Sequence edits in a minibinder against an SRPBCC family protein

An arginine, with its long stem and positively charged tip, projects from a strand at the site studied here, in a region that also includes histidines and hydrophobic helical residues. The target was an SRPBCC family protein from Alphaproteobacteria, possibly a single domain of it, and the binder was a helical minibinder of 72 residues.

Target sequence: MIYHEHTRSIDATPEEVWSVLGRFMHIDEFAPEVKSVDALTDGADGRGSKRRCHFENGTSLVEEVIDWQANRGYTVRLSEMAAMPLREANAGIAIEPLARGRSKVRRGMQYRVKYGPLG

Starting binder sequence: MDEDFDFEEEFEKLSLEELKEKVKELDKEIKELMKELKNGGVSDPISIFIFFDVSFARLIAALVILKKEKRQ

Predicted complex (target, then binder):
Amino acid sequence: MIYHEHTRSIDATPEEVWSVLGRFMHIDEFAPEVKSVDALTDGADGRGSKRRCHFENGTSLVEEVIDWQANRGYTVRLSEMAAMPLREANAGIAIEPLARGRSKVRRGMQYRVKYGPLG
Amino acid sequence: MDEDFDFEEEFEKLSLEELKEKVKELDKEIKELMKELKNGGVSDPISIFIFFDVSFARLIAALVILKKEKRQ
């Protein structure tokens, strides 16, 4: 299992960060690499919400929320990744409150490669 | 985790309109990078890491724009 993580601090409260990140079906408004989103589920965002992201390079994948904590983050399971050499992939975002209305935002991904005896 | 460069601090120095223009430039660069990740381009972990850092800067810019608009 391979894991990548990236962390940055920002002068914004967790609620302010969530006002962007918590709009699950609208990620194409903030992530220019995402050309469009198909909402695969109806209703309020949360566990079980699914989206199909179409990327600018012509690939797509499905993301299903498997953990959702308002103002704190979410984890998605990635599937239908036929154009990518990945399997068993999850991604997530975490928001940690800091002093003086600041937040630490962490973005992570974990996966296995599609083939190979080490993978 | 490059903590020497503070995207938020740099973006705060720009006016709202300058930052919106910077965002258009950043969006173009991110779209070009994504197109270069053909053939499952995630086979190079260093390229994946660099790509995520640029996308994170774009998120920070969106948040700074929101904060500047609230000040108006």
């Amino acid at each position: 299992m391979i894991y990548h993580e990236h962390t940055r601090s920002i002068d914004a409260t967790p609620e302010e960060v969530w006002s962007v990140l918590g709009r699950f079906m609208h990620i194409d408004e903030f992530a220019p690499e995402v050309k469009s989103v198909d909402a695969l589920t109806d209703g309020a965002d949360g566990r079980g919400s699914k989206r199909r992201c179409h990327f600018e390079n012509g690939t797509s994948l499905v993301e299903e929320v498997i953990d959702w904590q308002a103002n704190r983050g979410y984890t998605v399971r990635l599937s239908e990744m036929a154009a990518m050499p990945l399997r068993e992939a999850n991604a997530g975002i975490a928001i940690e409150p800091l002093a003086r209305g600041r937040s630490k935002v962490r973005r992570g991904m974990q996966y296995r490669v599609k083939y190979g005896p080490l993978g | 985790m490059d903590e020497d460069f503070d995207f938020e601090e740099e973006f705060e120095k720009l006016s709202l309109e300058e930052l919106k223009e910077k965002v258009k430039e950043l969006d173009k660069e991110i779209k070009e990078l994504m197109k270069e990740l053909k053939n499952g381009g995630v086979s190079d972990p260093i390229s994946i890491f660099i790509f995520f850092d640029v996308s994170f800067a774009r998120l920070i810019a969106a948040l700074v724009i929101l904060k500047k608009e609230k000040r108006q």

All structures and outcomes below were computed by a structure prediction model rather than measured, and real binding may differ. Each step applied a pair of binder edits to the running best and was compared with it. The starting design could not be placed reliably on the target, so its residues had no assignable contacts.

Step 1. The edits p.Asp27Asn and p.Phe56Arg removed a negative charge from the binder's second helix and replaced an aromatic ring in its third with a positive side chain. Predicted binding was reduced. The variant also lacked a reliable position, so contacts offered no explanation.

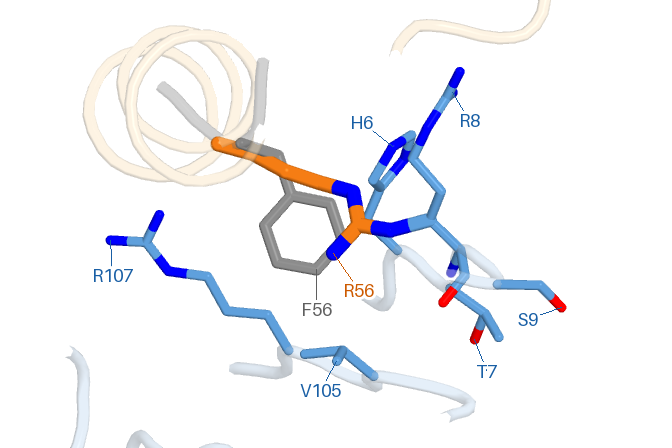
The edit p.Phe56Arg near target His6, Arg8 and Arg107, with the old side chain gray, the new one orange and target residues blue. Each close-up shows one of several predicted models, with close polar atoms joined by dashes; some don't hold up in repeat predictions, and the text doesn't count them.

Step 2. In the second helix, p.Lys31Leu traded charge for hydrophobic surface, while p.Leu63Gln made a third-helix position polar. The variant was inferior by the score, and its placement remained uncertain. Glutamine is costlier to bury than leucine, which may have contributed.

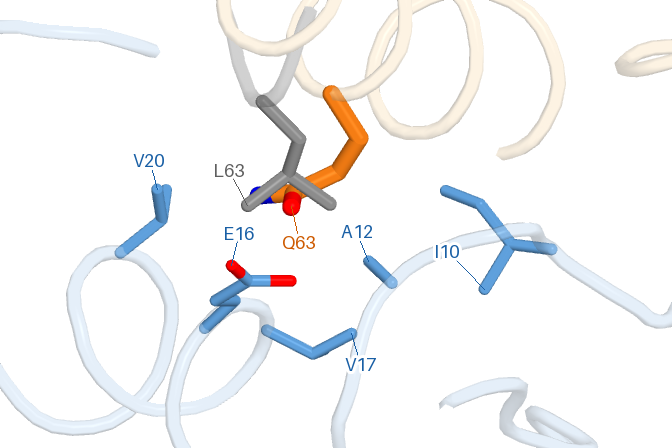
The edit p.Leu63Gln with target Ile10, Val17 and Val20.

Step 3. Two hydrophobic residues were replaced, by p.Met34Lys in the second helix and p.Phe51Ser in the third. Predicted affinity decreased. No dependable complex emerged, although the loss of so much nonpolar surface was a plausible cause.

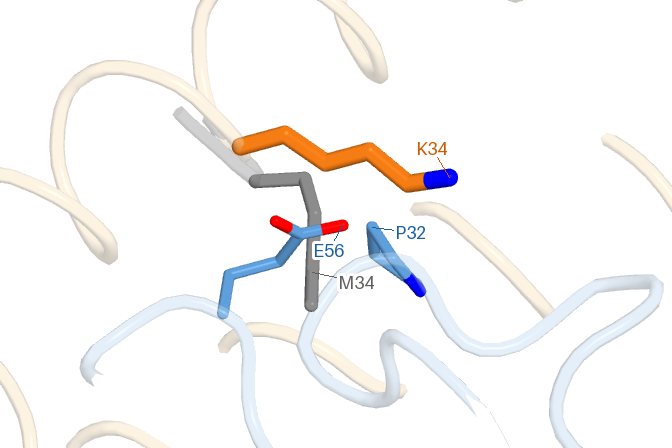
The edit p.Met34Lys near target Pro32 and Glu56, with the old binder superimposed on the new pose.

Step 4. Here p.Asp27Asn was paired with p.Val42Gly, which removed a side chain from the loop preceding the third helix. The starting design was superior by the score. Glycine allows a loop more freedom, but at this position it did not settle the binder onto the target.

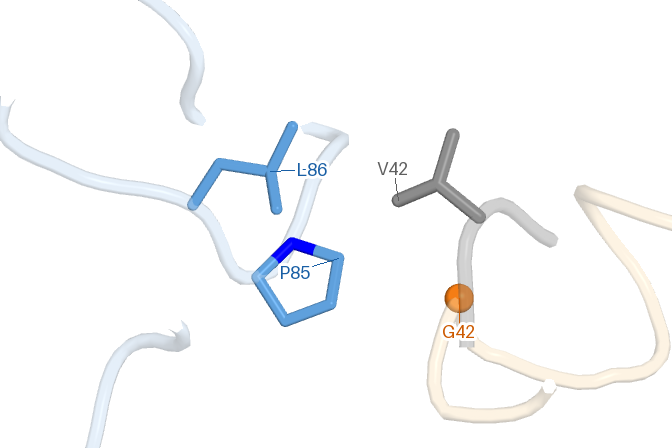
The edit p.Val42Gly beside target Pro85 and Leu86.

Step 5. The edit p.Met34Lys returned with p.Asp53Val, which put a branched hydrophobic group in place of a third-helix carboxylate. Predicted binding was reduced, and the complex stayed ill defined. Lysine at binder position 34 had now featured in two unfavorable pairs, though never alone.

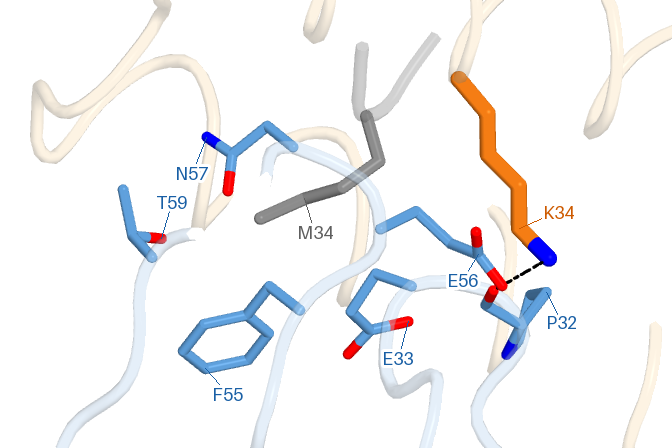
The edit p.Met34Lys among target Glu33, Phe55, Glu56 and Asn57.

Step 6. A charge reversal in the second helix, p.Lys31Glu, accompanied p.Phe56Arg. Predicted affinity decreased. Without a trustworthy arrangement of the chains, the change could not be traced to either residue.

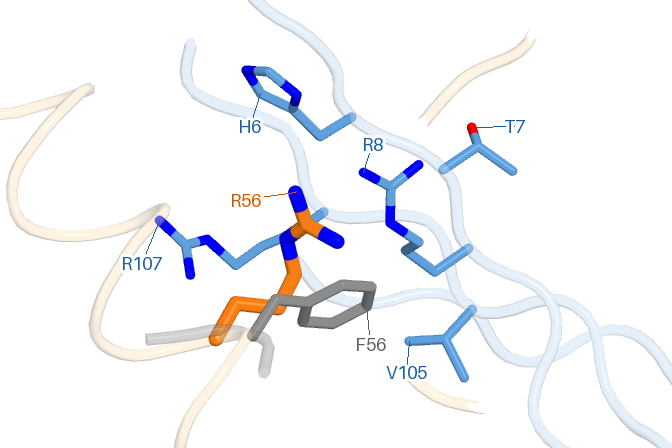
The edit p.Phe56Arg with target His6, Arg8, Val105 and Arg107.

Step 7. The pair p.Lys35Tyr and p.Leu66Ser added an aromatic ring to the second helix and shortened a hydrophobic side chain late in the third. This design was inferior by the score, with no interpretable interface. Serine offers less packing surface and supports a helix less well than leucine, and either property could have mattered.

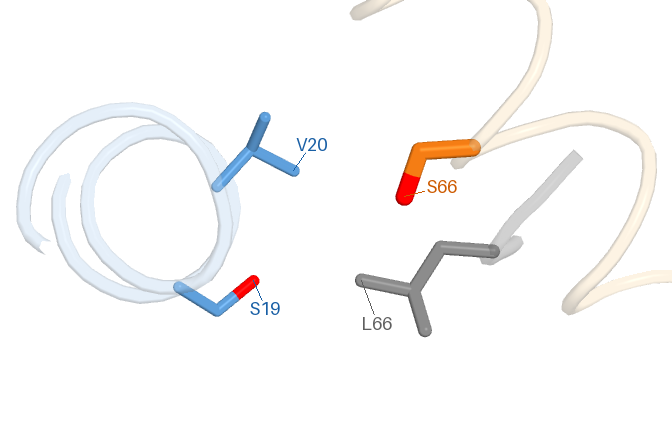
The edit p.Leu66Ser next to target Ser19 and Val20.

Step 8. Both edits lay in the third helix: p.Phe49Leu kept a hydrophobic side chain, and p.Ser55Thr kept a hydroxyl group. Predicted binding was essentially unchanged, as might be expected of conservative replacements. The binding mode remained unresolved, and neither edit was retained.

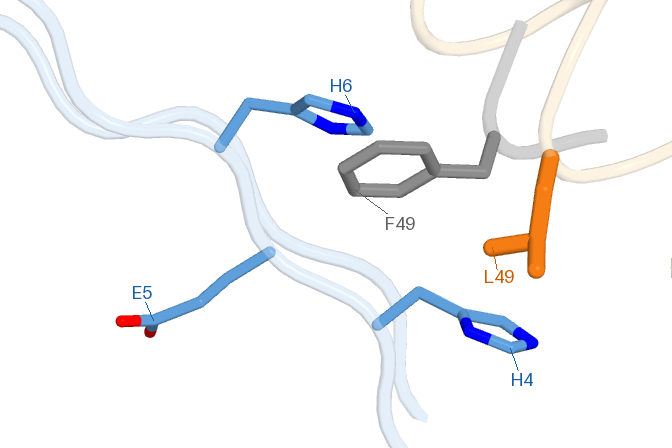
The edit p.Phe49Leu alongside target His4, Glu5 and His6.

Step 9. Also in the third helix, p.Phe51Lys exchanged a ring for a charge, and p.Leu59Tyr introduced a larger ring with a polar tip. Predicted affinity decreased, and no contacts could be assigned. As in step 3, an unfavorable pair included the loss of binder Phe51.

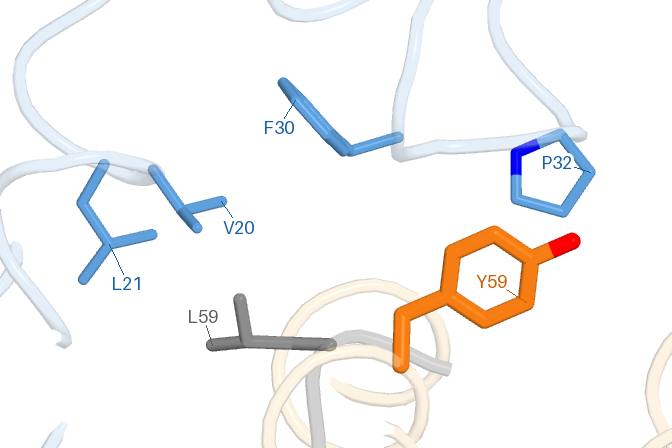
The edit p.Leu59Tyr near target Val20, Leu21, Phe30 and Pro32.

Step 10. The edit p.Lys31Phe placed an aromatic ring on the second helix, while p.Phe56Ala removed one from the third. The result was inferior by the score and could not be positioned with confidence. Since alanine adds no charge, the loss of the ring was a possible link with steps 1 and 6.

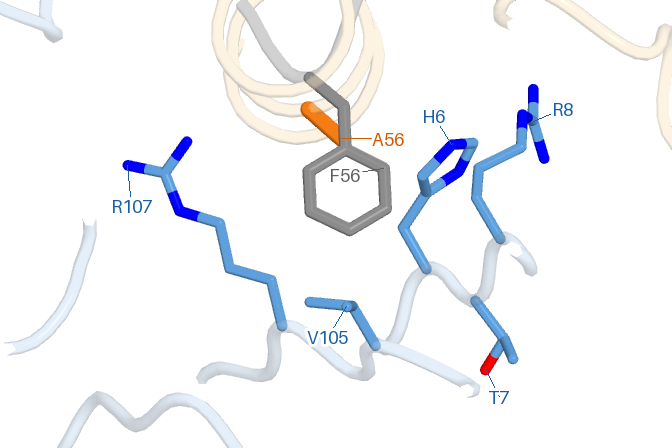
The edit p.Phe56Ala with target His6, Thr7, Arg8 and Arg107.

Step 11. Two lysines became glutamates through p.Lys31Glu and p.Lys67Glu, making the second and third helices more negative. Predicted binding was reduced. Repulsion from acidic target residues was conceivable, but the model gave no firm geometry to test it. The starting design remained the running best.

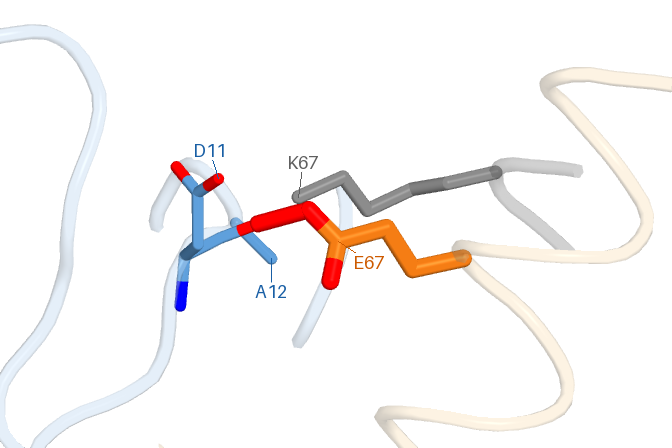
The edit p.Lys67Glu beside target Asp11 and Ala12.

Step 12. The edit p.Ser43Gly removed a side chain from the loop before the third helix, and p.Ala62Thr enlarged a small residue within that helix. Neither old residue had known contacts. Predicted affinity increased greatly, and the binder now adopted a well-defined position. Binder Thr62 rested against target Val20, whereas binder Gly43 only grazed target Tyr111. Threonine's branched side chain may have filled space beside the hydrophobic target helix, and glycine may have let the loop turn more easily. Their contributions were not separated, and both were carried forward in the new running best.

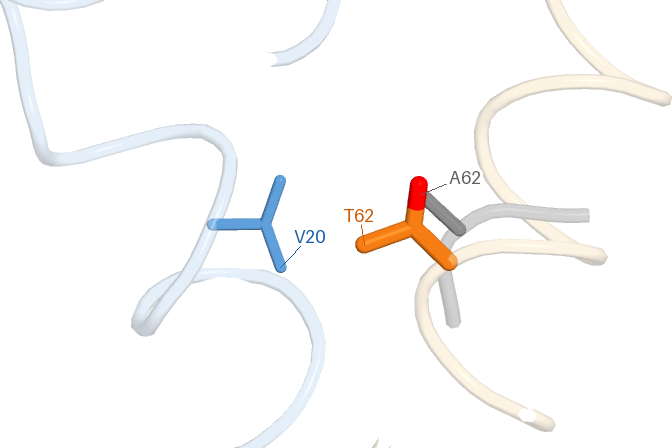
The edit p.Ala62Thr with target Val20.

Step 13. The edits were p.Glu8Asp and p.Phe56Arg. Binder Glu8, in the first helix, had lain against target Asp11 and hydrogen-bonded to its backbone. Binder Phe56 had covered a patch of target strand residues: His6, Arg8, Ile10, Val105 and Arg107. Predicted binding was sharply reduced, and the defined pose was lost. An aromatic ring can lie on arginine stems and aliphatic side chains, whereas an incoming arginine would bring like charges together. Loss of this packing would fit every replacement at position 56, alanine included, although the shorter reach of binder Asp8 may also have counted here.

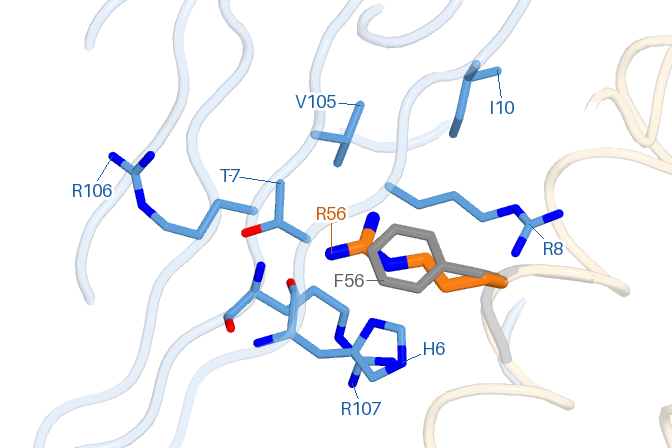
The edit p.Phe56Arg near target His6, Arg8, Ile10 and Arg107, with the two binders superimposed.

Step 14. The third helix received p.Phe49Lys and p.Leu66Phe. Binder Phe49 had contacted target His6, and binder Leu66 had only brushed target Ser19 and Val20. The variant was superior by the score and became the running best with both edits. Binder Lys49 lay against target His4, while binder Phe66 packed against target Glu16 and Val20. Elsewhere, binder Asp6 formed a salt bridge with target Arg8, and binder Glu8 moved from target Asp11 to that same arginine. Binder Leu37 replaced Asn39 as the contact for target Pro85. The larger ring probably covered the target helix more fully, consistent with the poorer pair containing serine in step 7, but the lysine may have shared in the gain.

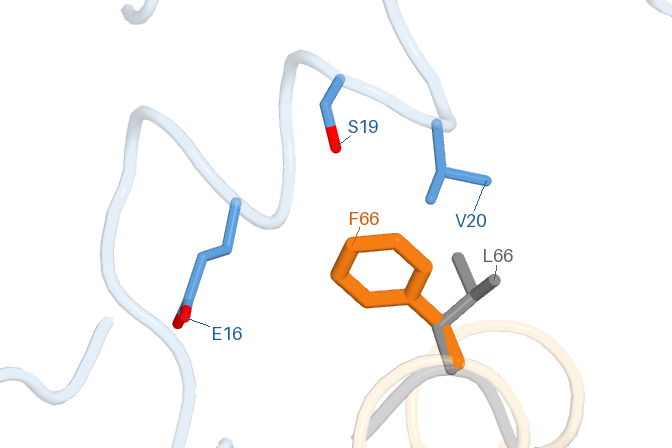
The edit p.Leu66Phe with target Glu16, Ser19 and Val20, the old binder superimposed on the new pose.

Step 15. The next pair was p.Met34Leu and p.Phe52Gln. Binder Met34 had touched target Glu33, Phe55, Asn57 and Met84, with a backbone hydrogen bond to Asn57. Binder Phe52 had spanned target His4 to His6 and Arg107 to Met109. Predicted affinity increased, and both edits entered the running best. Binder Leu34 kept the backbone bond and packed against target Glu33, Glu56 and Asn57. Binder Gln52 hydrogen-bonded to target Arg107 through side chain and backbone, and binder Ser55 gained a hydrogen bond to that arginine too. Packing was lost between binder Lys31 and target Pro32, and between binder Asp53 and target His6. Satisfying the arginine with neutral polar groups may have outweighed the ring's broad contact, though the leucine was not tested separately.

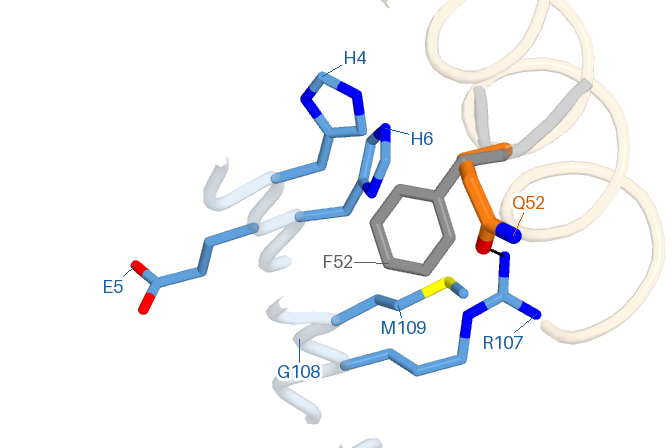
The edit p.Phe52Gln among target His4, His6, Arg107 and Met109.

Step 16. The edits p.Leu34Phe and p.Ala57Ile enlarged two side chains. Binder Leu34 had contacted target Glu33, Glu56 and Asn57, while binder Ala57 had no persistent partner on the target. Predicted binding was about the same, and neither edit was kept. Binder Phe34 reached target Glu33, Phe55 and Met84 but lacked the backbone bond to Asn57, and binder Ile57 made no lasting contact. Binder Asp6, Phe7 and Glu8 left target Arg8, with Glu8 returning to target Asp11, and binder Lys31 regained target Pro32. These gains and losses apparently balanced.

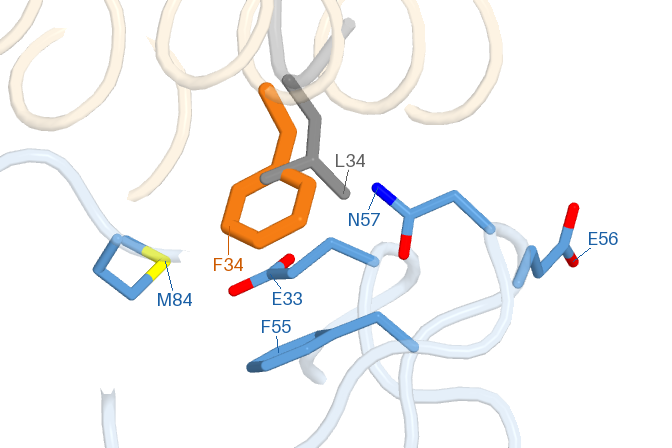
The edit p.Leu34Phe with target Glu33, Phe55, Asn57 and Met84.

Step 17. The edit p.Glu8Arg reversed the charge of a residue that had packed against target Arg8 and Ile10. Its partner, p.Ile48Phe, enlarged a third-helix residue that had rested on target Tyr111. The variant was far inferior by the score. Binder Arg8 made no stable contact, plausibly because target Arg8 repelled it. Binder Phe48 touched target Met84, Leu86 and Met109 as well as Tyr111, and binder Glu12 picked up target Ile10 and Asp11. However, binder Ile30, Leu34 and Pro45 lost their respective contacts with target Pro32, Glu56 and Ile2. The ring may have displaced its neighbors, and its wider contact did not rescue the pair.

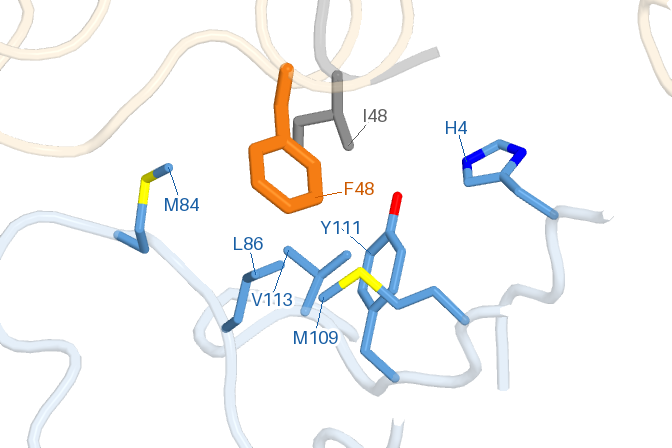
The edit p.Ile48Phe among target Met84, Leu86, Met109 and Tyr111.

Step 18. The edits were p.Ile48Lys, at the residue resting on target Tyr111, and p.Leu63Val, at one nestled among target Ile10, Val17, Val20 and Leu21. Predicted affinity decreased steeply, and the binder could no longer be placed reliably. Lysine would carry a charge into largely hydrophobic surroundings, while the shorter valine would probably leave a gap. Either could explain the result, and neither was kept.

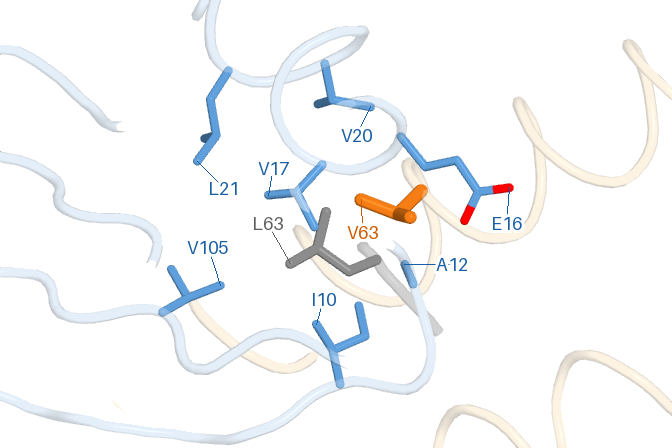
The edit p.Leu63Val with target Ile10, Val17, Val20 and Leu21.

The overall best was the design from step 15, carrying p.Met34Leu, p.Ser43Gly, p.Phe49Lys, p.Phe52Gln, p.Ala62Thr and p.Leu66Phe. It was far superior to the start by the score, and its interface was predicted with confidence.

Final binder sequence: MDEDFDFEEEFEKLSLEELKEKVKELDKEIKELLKELKNGGVGDPISIKIFQDVSFARLIATLVIFKKEKRQ

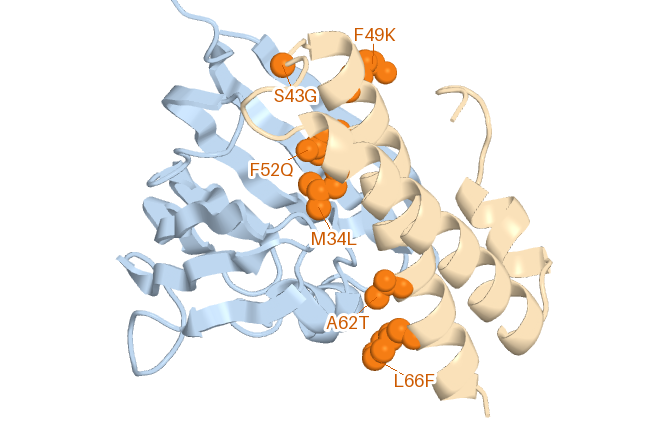
The whole final complex, with the target pale blue, the binder pale orange and side chains that differ from the start as orange spheres.

Because edits came in pairs, preferences at single positions remained inferences. The predictions favored a third helix carrying most of the interface, with hydrophobic side chains facing the target's helical surface. Binder Leu63 sat among target Ile10, Val17, Val20 and Leu21, flanked by binder Leu59 on target Leu21, Thr62 now on target Phe30, and Phe66 on target Val20. Along the target strands, they favored an aromatic ring at binder position 56, a medium aliphatic residue at 48, and neutral hydrogen-bonding side chains at 52 and 55 for target Arg107.

At the edges, the predictions favored complementary charges: acidic binder residues 6 and 8 near target Arg8, and binder lysines 67 and 70 paired with target Glu16. Position 34 accommodated methionine, leucine or phenylalanine against the target's loops, and glycine at 43 accompanied Thr62 in the large gain. They argued against positive charge at binder positions 8, 34, 48 and 56, removal of the rings at 51 or 56, extra bulk at 48, and a shorter or polar residue at 63.